# Designing a minibinder for a bacterial HEPN domain-containing protein

Target sequence: MQRLLRPRPFALCVIEGGTFHVTSQWVITIAELRAIANARLDDASVLFQNDRLDGAVYLCGYAIELSLKARICTTLGWLGFPVTRSEFENLASFKTHKLDVLLLLSGLEQLIKTKHLEQWSAVSTWDPEARYKSVGHTTSEQAELMLFSTILLSGVI

Starting binder sequence: DLKAALKKLYEAAEKRKPDLGRELIARMVTVADELNEEDPPEDSDEGKFLAAVQRLMWNAIAAADDDDDDDDLKFDPEDIAEVMKALEAVVEQ

Modelled complex:
């Protein structure tokens, strides 16, 4: 760890004179976001192959969410995505999980909605509140569409 | 042309501030993405605009810890004012 300027490994500060910085906050890096997104997609594929359809669809949503957060960082020139305390401790923050909002901020909204609308429509209603839905709420057709749409979109995002 | 896109963005956003709406936010991000690829100097008008957009988005995302399901992302009016000031400087050069 470099100790010359700051005690923390990554310091970002927002403020002053048109210069963007972040201090004293942790971020999740682009590389970490992409790695986790890929892992969730692999997990979803395994669940789908073993007829665990609700779980497969649930993890696909996170794969898209994390891919979009990584793309937002690239688009805005950030080293990583801002991590709120509630996002790590409580995954119930709706604004950071709303895929439409993340797509808007990614800069890909026009591309995705013109070239990949069917796939986006399949994933865009995903919501972390799905963790409270009854067991067996997902049909095989829904899970297959979600999984393949997620795979396609992950390659575009 | 990026300069033309910045001018059109400024004209549309000036009529709508402080409530820019989804379409103008999407356009702002798109233009910022294109500008970021050019890697403008930090102290240039373009660099200051990019930094202002980054600050606006960072603050909005960091504050997005509420449960309001029917609202868009909320933007700080002071951040919007700084973006507009910086954008004006870019289009007037």
């Amino acid at each position: 760890m470099q100790r010359l300027l700051r005690p923390r490994p990554f310091a970002l500060c927002v403020i002053e004179g048109g210069t963007f910085h972040v201090t004293s906050q942790w971020v999740i890096t682009i590389a970490e976001l992409r790695a986790i997104a890929n892992a969730r997609l692999d997990d979803a594929s395994v669940l789908f192959q073993n007829d665990r359809l609700d779980g497969a669809v649930y993890l696909c949503g996170y794969a898209i969410e994390l891919s979009l957060k990584a793309r937002i960082c690239t688009t805005l020139g950030w080293l990583g995505f801002p991590v709120t305390r509630s996002e790590f401790e409580n995954l119930a923050s709706f604004k950071t999980h709303k895929l439409d909002v993340l797509l808007l901020l990614s800069g890909l909204e026009q591309l995705i909605k013109t070239k990949h609308l069917e796939q986006w429509s399949a994933v865009s209603t995903w919501d972390p509140e799905a963790r409270y839905k009854s067991v067996g709420h997902t049909t095989s057709e829904q899970a297959e569409l979600m999984l393949f749409s997620t795979i396609l979109l992950s390659g575009v995002i | 042309d990026l300069k033309a896109a910045l001018k059109k963005l400024y004209e549309a956003a000036e009529k709508r501030k402080p409530d820019l709406g989804r379409e103008l936010i999407a356009r702002m991000v798109t233009v910022a993405d294109e500008l970021n690829e050019e890697d403008p100097p930090e102290d240039s008008d373009e660099g200051k605009f990019l930094a202002a957009v980054q600050r606006l988005m960072w603050n909005a995302i960091a504050a997005a810890d509420d449960d309001d399901d029917d609202d868009d992302l909320k933007f700080d009016p002071e951040d919007i004012a700084e973006v507009m000031k910086a954008l004006e400087a870019v289009v007037e050069q």

All structures here, and all verdicts on whether binding rises, falls or holds, come from computation rather than measurement.

## Helix 2, helix 3 and the loop between them

Problem 1. The starting design is the first reference. True or false: R to K at position 22 with D to F at position 33, both in helix 2, strengthens predicted binding.

Solution. False; predicted binding gets weaker. In the reference, R22 rests against target L104 and D33 against target T75. The variant cannot be placed reliably on the target, and neither substitution can be blamed separately.

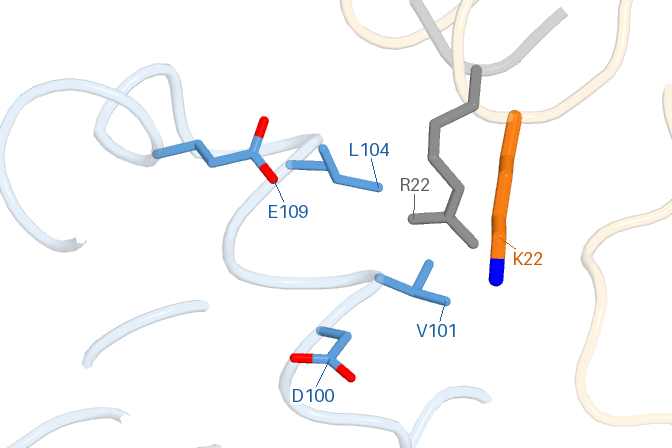
R to K at position 22 near target D100, V101, L104 and E109, with the old side chain gray, the new one orange and target residues blue. The close-ups each come from a single predicted structure, whose polar contacts are dashed; the text goes by what most predictions agree on, which may be fewer bonds.

Problem 2. After Q to H at position 54, in helix 3, does the modelled binder bind more or less avidly?

Solution. Less avidly, it seems. Q54 lies against target L76 and hydrogen-bonds to its backbone, whereas H54 yields no trustworthy complex. A rigid ring may be unable to place a donor where glutamine's flexible amide does.

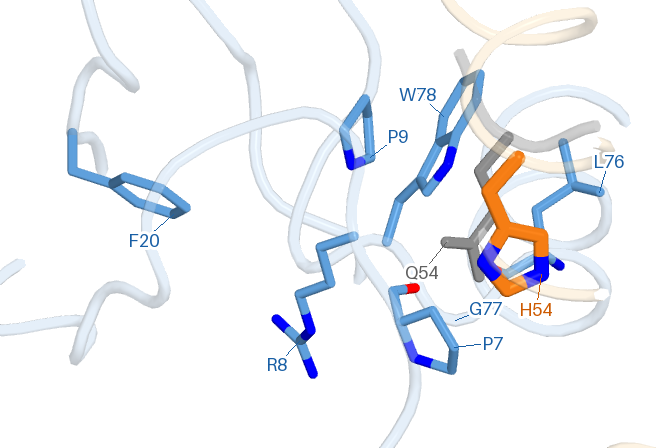
Q to H at position 54, with target F20, L76, G77 and W78.

Problem 3. Is predicted binding gained or reduced with E to H at loop position 42?

Solution. Neither; it is about the same, and the reference stays. E42 only grazes target T19, and H42 only grazes target I15, so little seems to depend on this side chain.

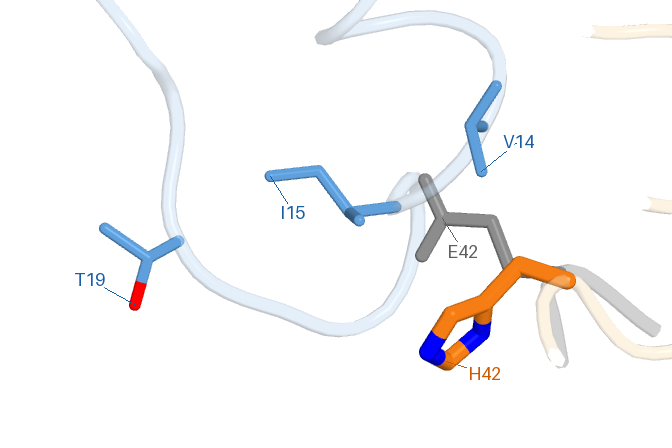
E to H at position 42, with target V14, I15 and T19.

Problem 4. Does R to P at position 22 with N to F at position 36, both in helix 2, weaken or strengthen predicted binding?

Solution. It weakens it. R22 had contacted target L104 while N36 skimmed target T74 through G77; now the binder's placement is uncertain. Proline can disrupt a helix and phenylalanine may crowd its neighbours, but this round cannot separate their effects.

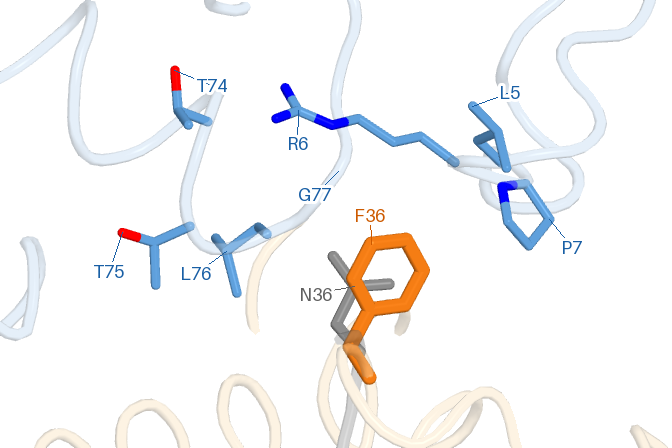
N to F at position 36, with target T74, T75, L76 and G77.

Problem 5. Determine whether predicted binding rises after D to G at position 33, in helix 2.

Solution. Yes, it rises, and this variant becomes the reference. D33 pressed against target T75; G33 hardly reaches it, and the binder shifts. Removing a side chain may let the helix settle more comfortably, which would also fit the earlier loss with phenylalanine here, although that was a paired change.

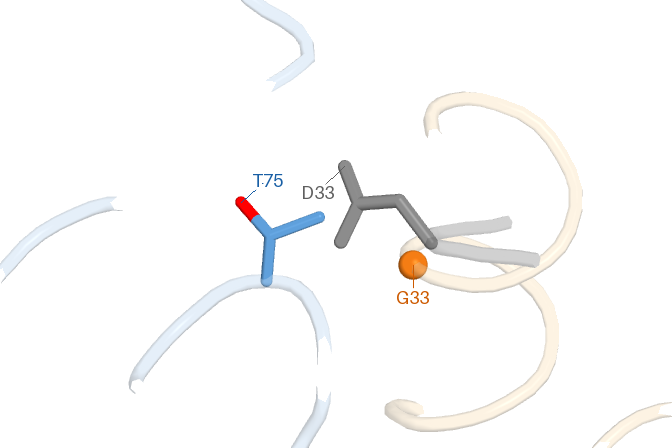
D to G at position 33, with target T75.

## The nonpolar face

Problem 6. True or false: W to G at position 58, in helix 3, strengthens predicted binding.

Solution. False; predicted binding gets weaker. W58 lies against target V27, W78 and P82, whereas G58 keeps only a trace of contact with W78 and the binder moves. The broad indole ring probably buries nonpolar surface that glycine leaves uncovered.

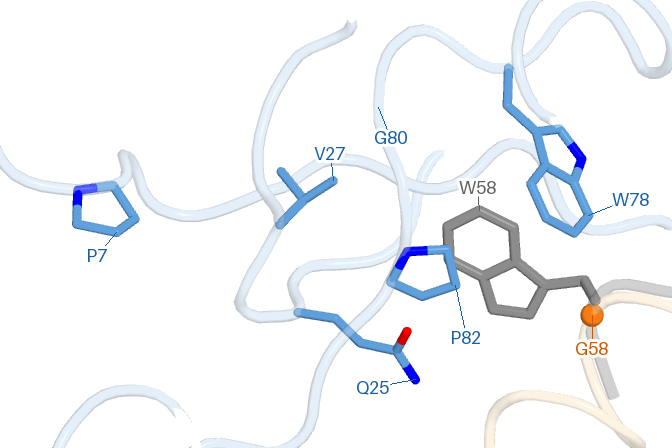
W to G at position 58, with target V27, W78 and P82.

Problem 7. After V to R at position 29, in helix 2, does the modelled binder bind more or less avidly?

Solution. Far less avidly, it seems. V29 nestles against target L105, and with arginine no dependable binding arrangement emerges. A long, charged side chain is probably hard to accommodate against this leucine.

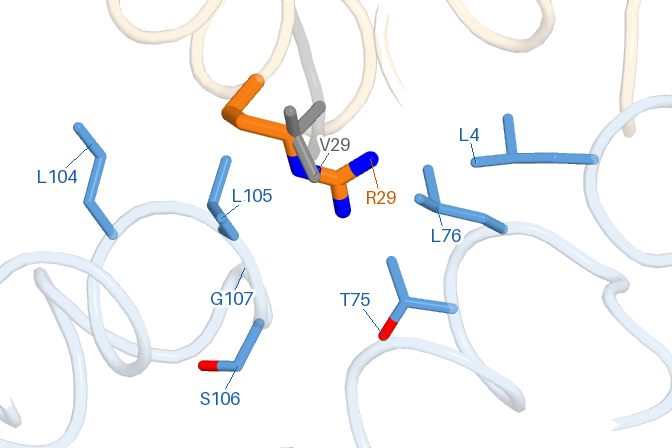
V to R at position 29, with target L76, L104 and L105.

## The loops and helix 3

Problem 8. Is predicted binding gained or reduced with A to D at loop position 64?

Solution. Neither; it is essentially unchanged, so A64 stays. Alanine brushes target K95 and T96, while D64 makes a backbone hydrogen bond with K95 and also hydrogen-bonds to T96. These bonds may merely replace ones with water.

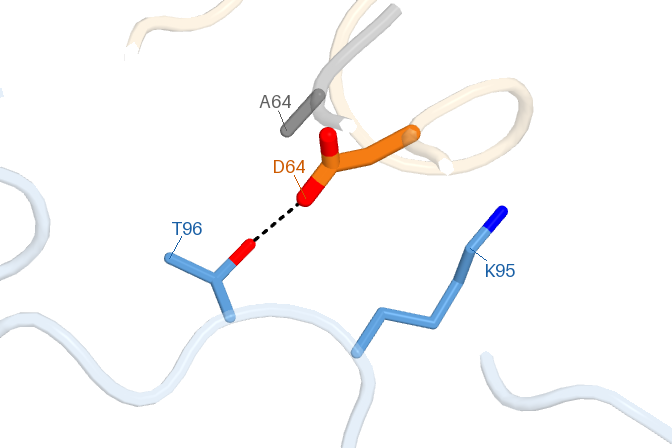
A to D at position 64, with target K95 and T96.

Problem 9. Does A to L at position 51, in helix 3, weaken or strengthen predicted binding?

Solution. Neither; it is steady, and the reference stands. A51 lightly touches target L5, while L51 finds no lasting partner. The binder shifts and its Q54 meets target F10, with no evident benefit.

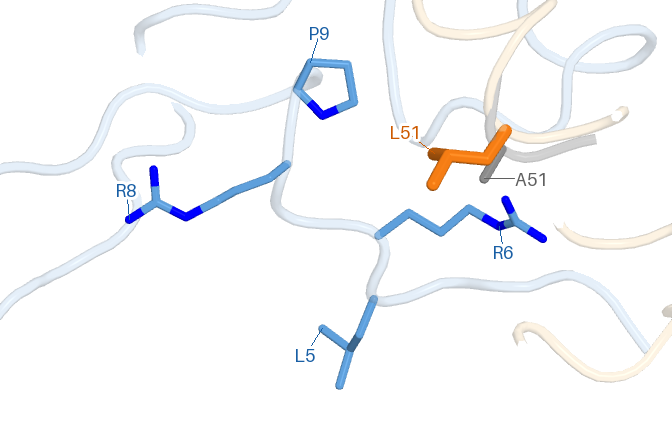
A to L at position 51, with target L5, R6, R8 and P9.

Problem 10. Determine whether predicted binding rises after W to T at position 58, in helix 3.

Solution. No, it falls sharply. Where tryptophan covered target V27, W78 and P82, threonine leaves the complex poorly defined. Both small replacements lose ground, suggesting that this site needs a large nonpolar surface.

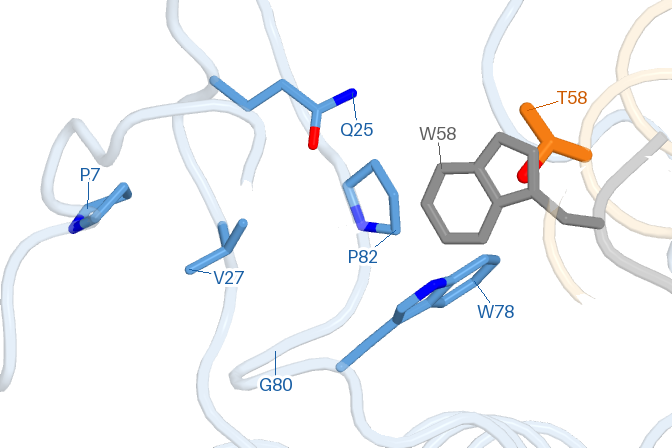
W to T at position 58, with target V27, W78 and P82.

Problem 11. True or false: Q to V at position 54, in helix 3, strengthens predicted binding.

Solution. False; predicted binding gets much weaker. Valine's side chain cannot make the hydrogen bond from Q54 to the backbone of target L76, and no reliable complex is found. Taken with histidine, this suggests that both the reach and the geometry of the amide matter.

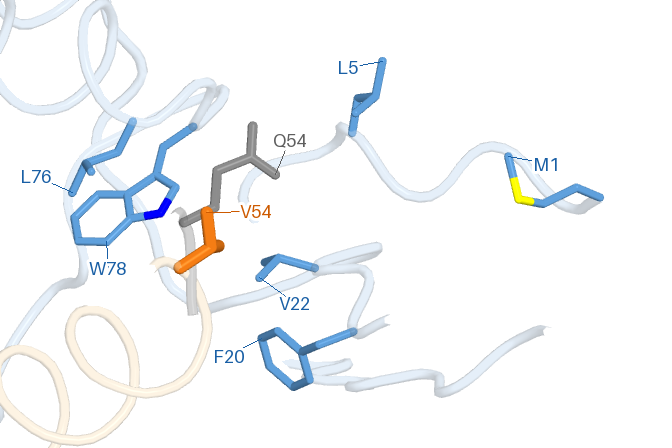
Q to V at position 54, with target F20, L76 and W78.

Problem 12. After E to P at loop position 42, does the modelled binder bind more or less avidly?

Solution. Apparently neither, so E42 remains. The binder shifts, but neither residue holds a persistent contact with the target. As with histidine, the position seems tolerant because it is peripheral.

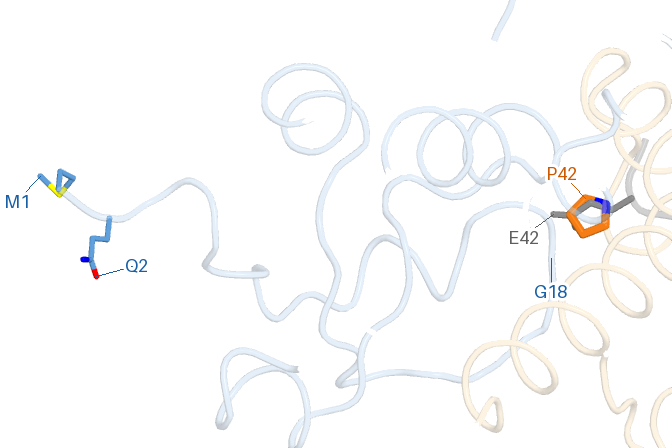
E to P at position 42, with target M1, Q2 and G18.

Problem 13. Is predicted binding gained or reduced with L to Q at loop position 73?

Solution. Neither; it holds level, and L73 is kept. Both residues lie against target V101 and L105, and the variant adds contact between binder M57 and target L105. Glutamine's methylene groups may stand in for part of leucine's surface.

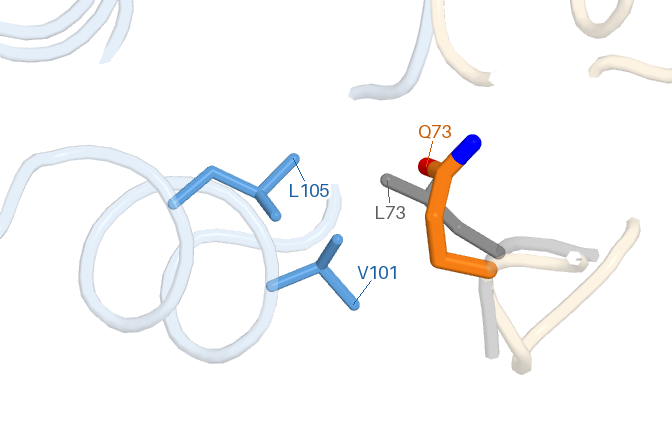
L to Q at position 73, with target V101 and L105.

## Around target L76

Problem 14. Does N to V at position 36, in helix 2, weaken or strengthen predicted binding?

Solution. It strengthens it, and V36 joins G33 in the reference. N36 only skimmed target T74 through G77, while V36 sits firmly against L76 and G77. A compact nonpolar group seems to suit this spot; the phenylalanine tried earlier may have been too large, though its accompanying proline clouds the comparison.

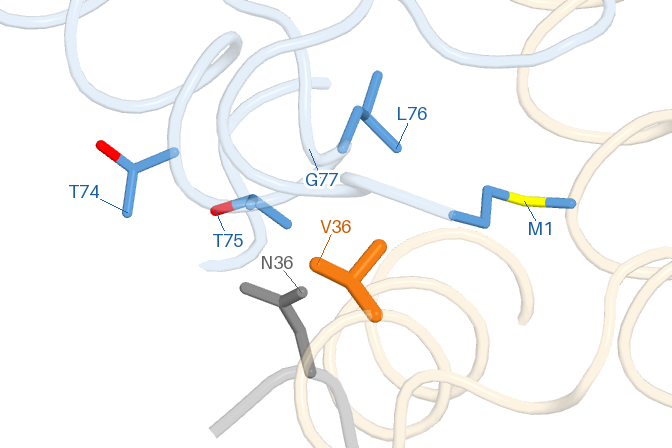
N to V at position 36, with target T74, T75, L76 and G77.

Problem 15. Determine whether predicted binding rises after R to K at position 55 with M to F at position 57, both in helix 3.

Solution. Yes, it rises, and both are carried forward. Neither R55 nor K55 keeps a regular target contact. M57 touched target L76 and W78, and F57 reaches L105 as well, while binder R22 loses a hydrogen bond to the backbone of target D100. An aromatic ring could fill this nonpolar site more fully, but neither substitution is tested alone, so the credit belongs to the pair.

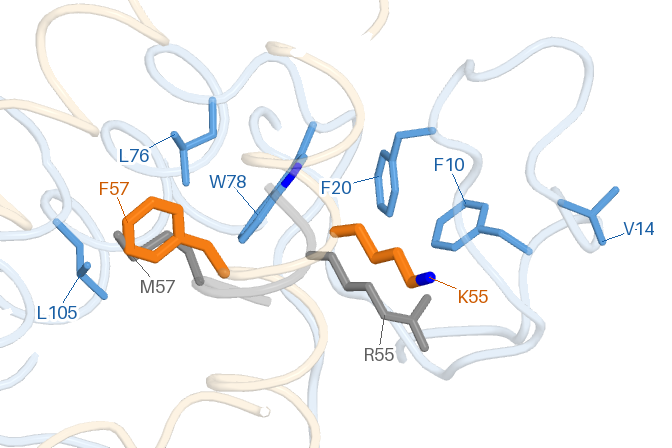
M to F at position 57 and R to K at position 55, with target L76, W78 and L105.

## What the target wants from a binder

The best design carries G33, V36, K55 and F57. Its interface is modelled with confidence, and its predicted binding is far better than the starting design's.

Final binder sequence: DLKAALKKLYEAAEKRKPDLGRELIARMVTVAGELVEEDPPEDSDEGKFLAAVQKLFWNAIAAADDDDDDDDLKFDPEDIAEVMKALEAVVEQ

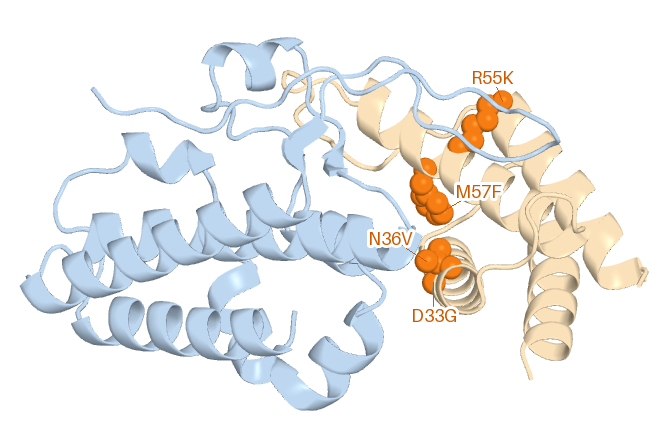
The final complex, with the target pale blue, the binder pale orange and side chains that differ from the start as orange spheres.

The predictions favor a largely nonpolar face over target L76, W78, P82, L104 and L105. On helix 3, they favor a large aromatic at binder position 58 and glutamine at 54 to hydrogen-bond with the target's L76 backbone. F57, supported only as part of a pair, and the untested I61 complete that surface.

On helix 2, they favor compact nonpolar residues at 29 and 36 and glycine at 33. Binder I25 and R22 cover target L104, and R22 also forms a salt bridge with target E109, though neither is tested alone. Binder positions 42, 51, 64 and 73 tolerate the substitutions tried without gaining from them.

The predictions argue against shrinking W58, replacing Q54 with histidine or valine, and putting arginine at 29. They also disfavor K22 with F33 and P22 with F36, but only as pairs.